# A nanobody on the surface of THEM4

The surface covered by this nanobody was a largely nonpolar patch where a helix met neighbouring strands and loops. It belonged to the acyl-coenzyme A thioesterase THEM4 from Nocardia.

Target sequence: MTGLAEASDRGLHDAPRAAGDALSPHGDHCFGCGPRNRAGVAMVSTLVDGRLTGSCTFDRKHQGAPGLAHGGVVAAVLDEACGSVPTGAGIPAVTAKITVNYVKPAPLHRPMTVSAHLDRREGTRKLHIYARLELDGELIAEADALFIVVSPDHFRAHGAEDGELPFLGV

Starting nanobody: QVQLQESGGGLVQAGGSLRLSCAASGYTSSIVGTGWYRQAPGKEREFVAAIFKWDIIFYADSVKGRFTISRDNAKNTVYLQMNSLKPEDTAVYYCAALRVQGGRKVYWGQGTQVTVSS

All structures and outcomes here were computed, so experiments might tell a different story. Numbering ran sequentially along each chain, not by an antibody scheme. Each candidate carried a binder mutation and was compared with the reference, the best design so far.

## 1. Gly35Ser

We began in CDR1, where Gly35 only grazed the target's Phe167. Gly35Ser made the binder a worse predicted partner. Serine found no stable contact, and the binder's Gln101 stopped packing against target Leu47. Perhaps even a small side chain was awkward here.

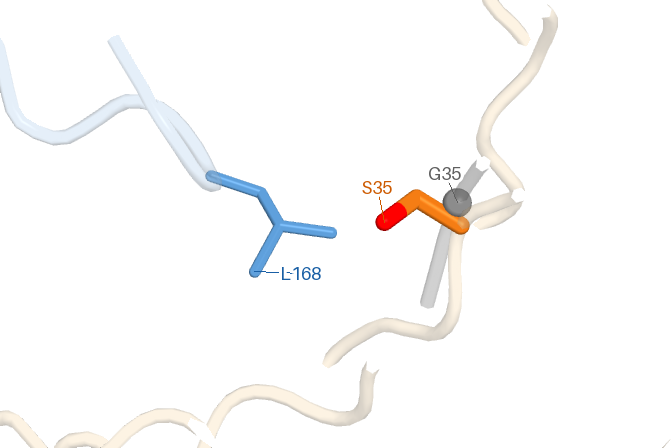
Gly35Ser near target Leu168, with the old side chain gray, the new one orange and target residues blue. Throughout, dashed lines are the polar contacts of just the one model drawn; the text counts only contacts that most of the models share.

## 2. Phe52Leu

In CDR2, Phe52 rested on the target's Gly90 and Ile91. Next to the reference, Phe52Leu was predicted to bind worse. Leucine kept Ile91 and reached Leu168 but left Gly90, and the binder's Asp55 lost its hydrogen bond to target Arg121. A flat ring probably covered this loop better.

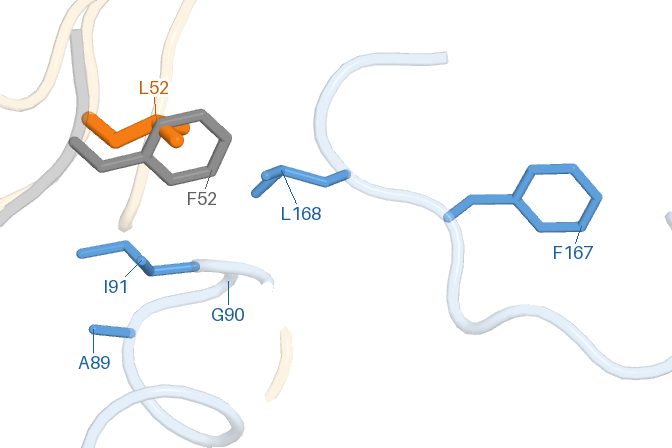
Phe52Leu with target Gly90, Ile91 and Leu168.

## 3. Phe58Tyr

Also in CDR2, Phe58 lay against the target's Pro92 and Val149. With Phe58Tyr, the modelled hold was looser. Tyrosine kept only Val149, suggesting that the hydroxyl disturbed the ring's nonpolar seat.

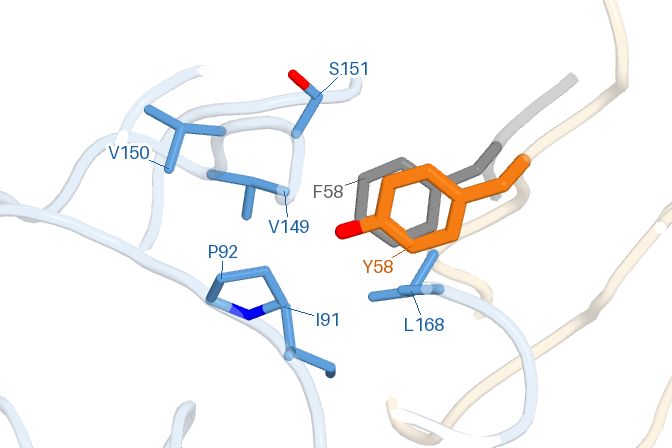
Phe58Tyr with target Pro92 and Val149.

## 4. Phe58Leu

Phe58Leu replaced that same ring on target Pro92 and Val149. For predicted binding, it was harmful. Leucine kept both partners and added Val150, but the binder shifted, gaining some packing elsewhere while losing hydrogen bonds to target Arg121 and Leu47. Shape apparently mattered as well as hydrophobicity.

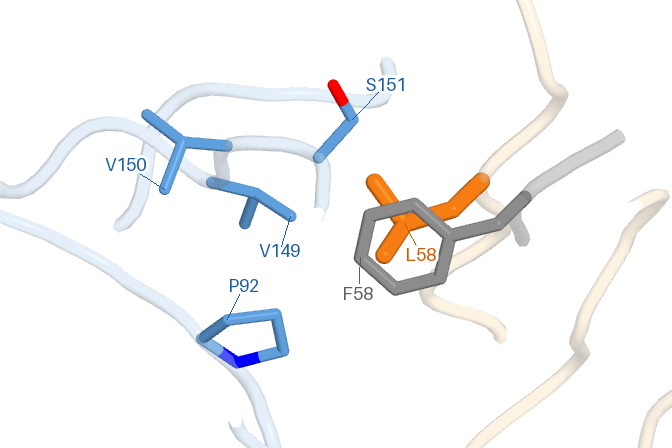
Phe58Leu with target Pro92, Val149 and Val150.

## 5. Trp54Leu

Trp54 in CDR2 contacted the target's Val85, Pro86, Ala89, Ile91 and Leu118, while its backbone hydrogen-bonded to Arg121. According to the prediction, Trp54Leu made the binder far worse at holding on. No reliable binding arrangement emerged. Leucine was probably too small to replace the broad indole.

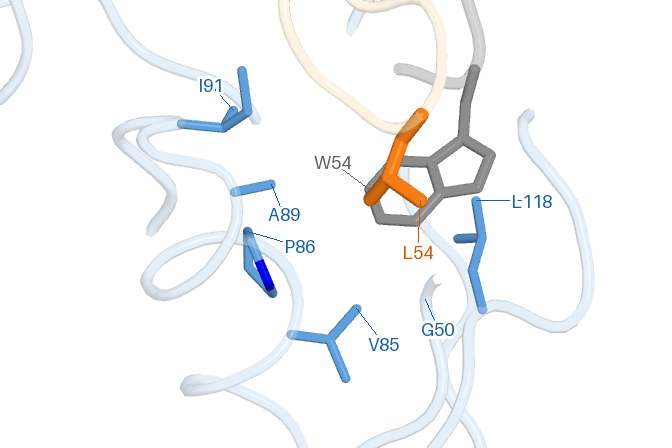
Trp54Leu with target Val85, Pro86, Ala89, Ile91 and Leu118.

## 6. Arg104Tyr

Over in CDR3, Arg104 merely brushed the target's Gly169. Arg104Tyr made the binder a better predicted partner, and this candidate became the reference.

Tyrosine packed against target Gly88 and Pro166 and hydrogen-bonded to the Thr87 backbone. The pose shifted, bringing the binder's Phe52 onto target Leu168, while Trp54 left target Pro86 and Gln101 left target Leu47. A ring plausibly suited those glycine and proline surfaces better than a flexible, charged chain.

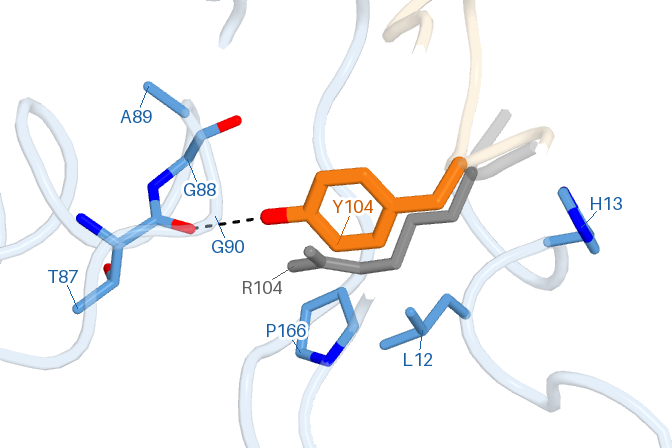
Arg104Tyr with target Thr87, Gly88 and Pro166.

## 7. Phe52Trp

Phe52 now bridged the target's Gly90, Ile91, Phe167 and Leu168. Beside the reference, Phe52Trp bound far worse in the model. Tryptophan met Leu4, Ile91 and Pro92 in a shifted pose, and the binder's framework residues Tyr37 and Phe47 lost contacts with target Phe167 and Leu168. The larger ring seemed to pry the binder from that loop.

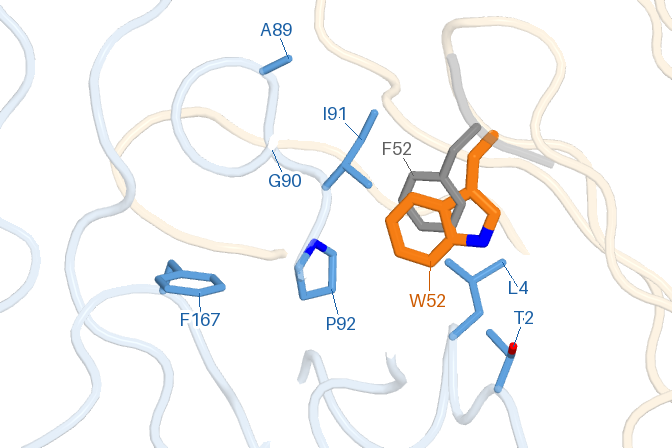
Phe52Trp with target Leu4, Ile91, Pro92 and Phe167.

## 8. Gly103Val

Gly103 in CDR3 sat at the fringe of the target's Ala22 and Ser24. With Gly103Val, the predicted hold was neither tighter nor looser, so the reference stayed. Valine only skimmed Ala7 and Ser24, and new hydrogen bonds from the binder's Gly102 to target Ser24 brought no evident benefit.

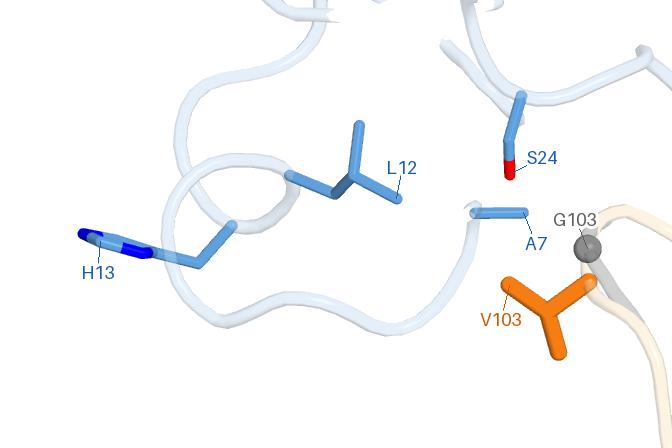
Gly103Val with target Ala7 and Ser24.

## 9. Gly103Glu

Gly103Glu put a charge at that same glancing contact with target Ala22 and Ser24. For predicted binding, it was inconsequential and was not kept. Glutamate scarcely reached target Asp14, while a shift in pose traded hydrogen bonds elsewhere. This side chain probably faced mostly solvent.

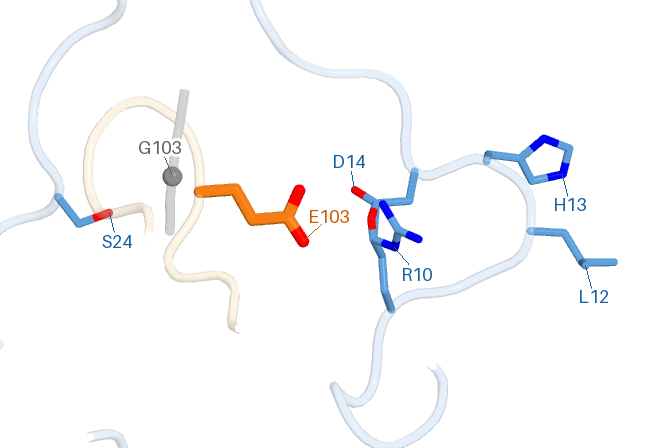
Gly103Glu with target Asp14 and Ser24.

## 10. Gly33Asp

Back in CDR1, Gly33 made only faint contact with the target's Phe167. The prediction said Gly33Asp left the binder far worse at holding the target. The model could not place it with confidence. Added bulk and charge beside an aromatic ring were plausible causes.

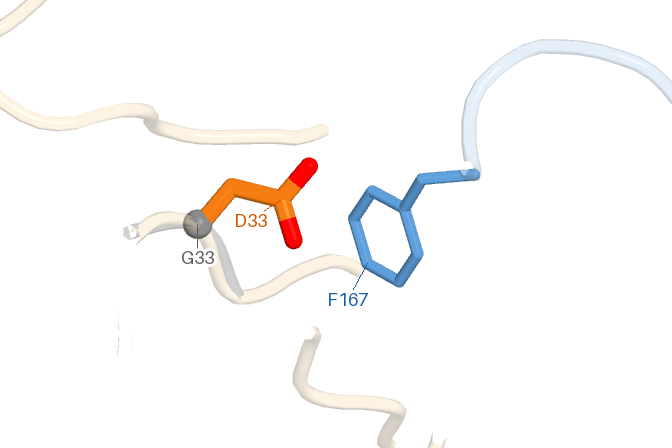
Gly33Asp, overlaid on the reference pose, with target Phe167.

## 11. Gly102Leu

Gly102 in CDR3 shared a backbone hydrogen bond with the target's Gly20. Gly102Leu made no real difference to predicted binding and was set aside. Leucine packed against Gly20 instead, and gains elsewhere, including the binder's Val100 on target Gly88, may have offset the lost bonding.

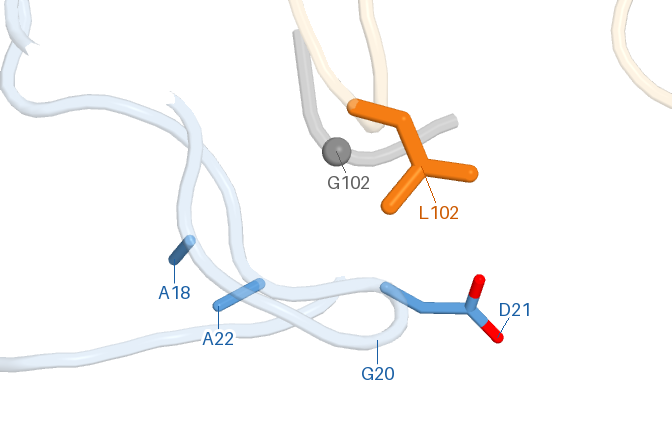
Gly102Leu with target Gly20, Asp21 and Ala22.

## 12. Val106Ile

Val106 in CDR3 leaned on the target's Phe167. Next to the reference, Val106Ile was predicted to bind better, and it took over that role, carrying Arg104Tyr with it.

Isoleucine reached both Pro166 and Phe167. The binder's Tyr37 gained hydrogen bonds to the backbone of target Pro166 and Gly169, and Val100 met target Gly88, although Tyr104 lost its bond to target Thr87. The extra carbon probably filled a small gap against this nonpolar loop.

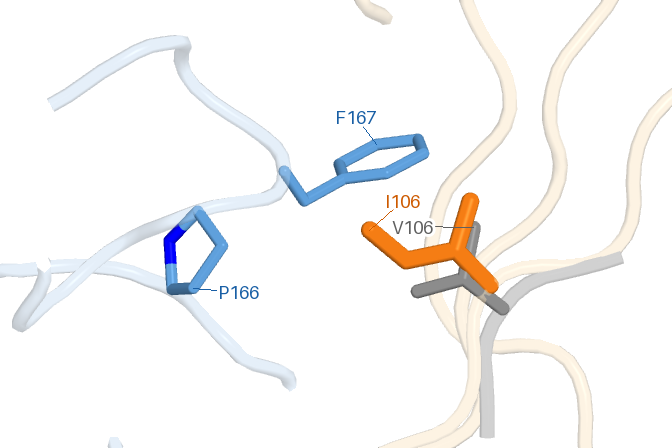
Val106Ile with target Pro166 and Phe167.

## 13. Trp54Lys

Trp54Lys replaced the indole lying among the target's Val85, Pro86, Ala89, Ile91 and Leu118. The computed hold was far looser, with no dependable pose. Like leucine, lysine probably could not fill the site, and it also brought positive charge near target Arg121.

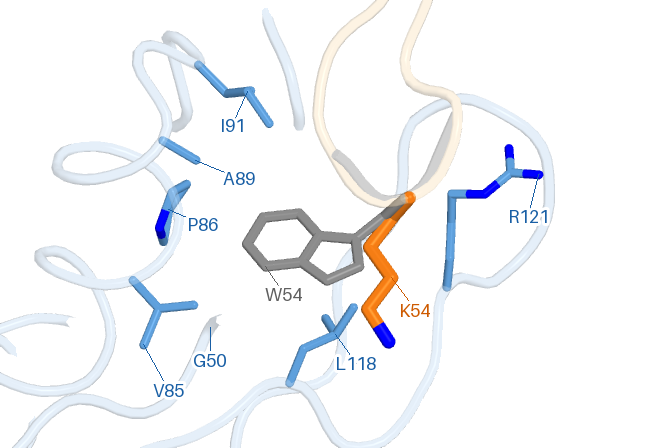
Trp54Lys, overlaid on the reference pose, with target Val85, Ile91, Leu118 and Arg121.

## 14. Gly35Asp

Gly35Asp returned us to a glycine in light contact with target Phe167. For predicted binding, it was very harmful, and no trustworthy complex formed. Taken with serine, this suggested little room for a polar side chain, especially a charged one.

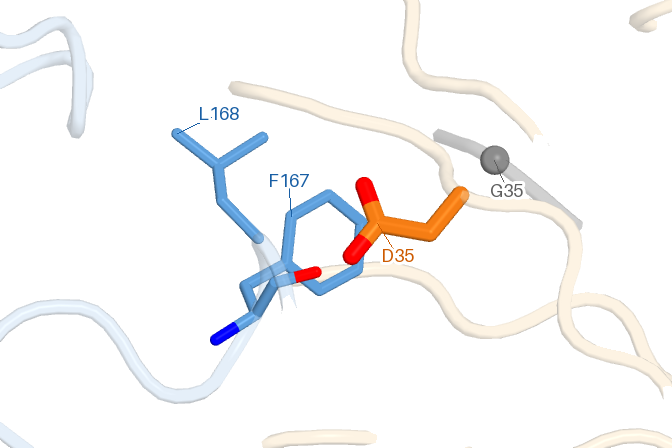
Gly35Asp, overlaid on the reference pose, with target Phe167 and Leu168.

## 15. Phe52Trp

Phe52Trp came up again, now alongside Val106Ile, with Phe52 still touching target Gly90, Ile91, Phe167 and Leu168. According to the prediction, the binder became far worse at holding on. This time its placement was uncertain, consistent with a ring too large for the space.

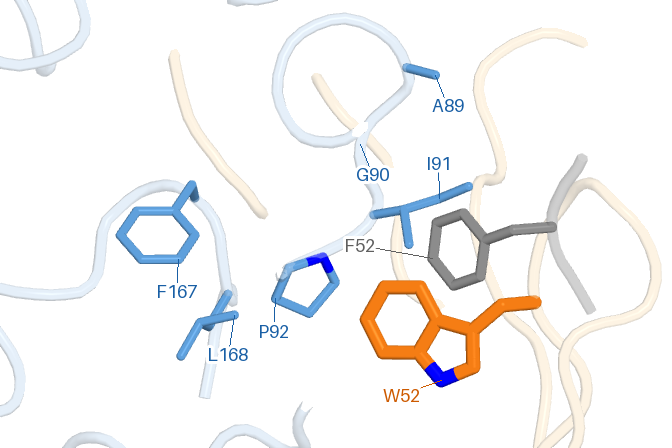
Phe52Trp with target Gly90, Ile91, Phe167 and Leu168.

## 16. Gly33Leu

Gly33Leu placed a nonpolar side chain where glycine had just skimmed target Phe167. It made the binder a worse predicted partner. Leucine contacted target Pro152 and Phe155 in a different pose altogether. Since aspartate also did poorly, the original arrangement probably lacked room here.

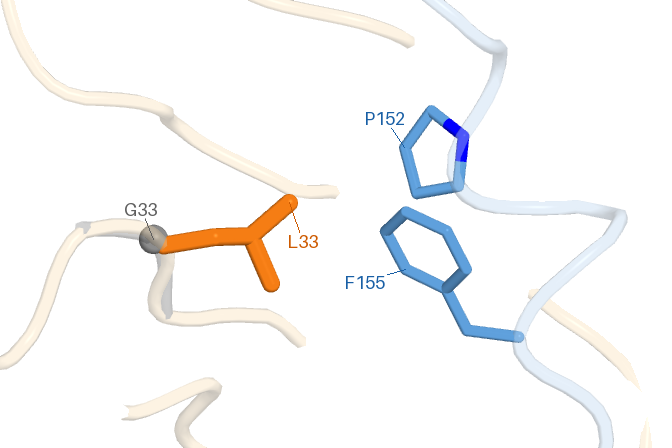
Gly33Leu with target Pro152 and Phe155, the earlier binder overlaid on the variant's pose.

## What this target wanted

The best design was candidate 12, Arg104Tyr + Val106Ile. It was predicted to bind far better than the starting nanobody, though confidence in its interface was only moderate.

Final sequence: QVQLQESGGGLVQAGGSLRLSCAASGYTSSIVGTGWYRQAPGKEREFVAAIFKWDIIFYADSVKGRFTISRDNAKNTVYLQMNSLKPEDTAVYYCAALRVQGGYKIYWGQGTQVTVSS

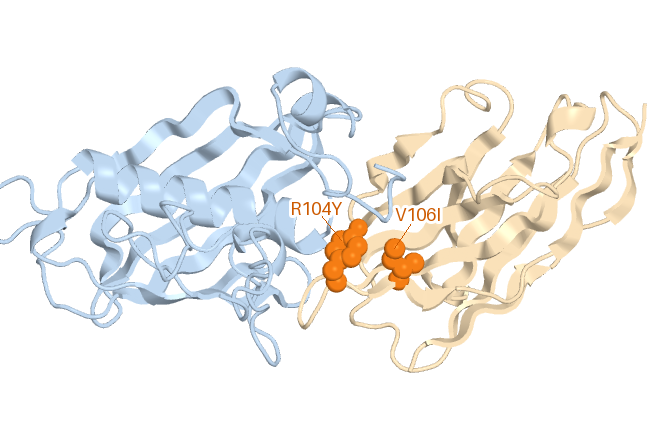
The whole final complex, target pale blue and binder pale orange, with the Arg104Tyr + Val106Ile side chains as orange spheres.

The predictions favored keeping the aromatic residues of CDR2: Trp54 in the nonpolar site around target Val85 and Ile91, Phe52 between target Ile91 and Phe167, and Phe58 on target Pro92 and Val149. Every replacement tried there lost ground.

Both gains came from CDR3, near target Pro166 and Phe167, where the model preferred an aromatic Tyr104 and a slightly larger aliphatic Ile106. In the final complex, Tyr104 hydrogen-bonded to the target's Phe167 backbone, and the binder's Tyr37, Phe47 and Leu98 helped hold that same loop.

Binder positions 102 and 103 tolerated the mutations tried but offered no gain. The predictions argued against adding side chains at Gly33 or Gly35, against charge at those positions or at 54, and against resizing the CDR2 rings.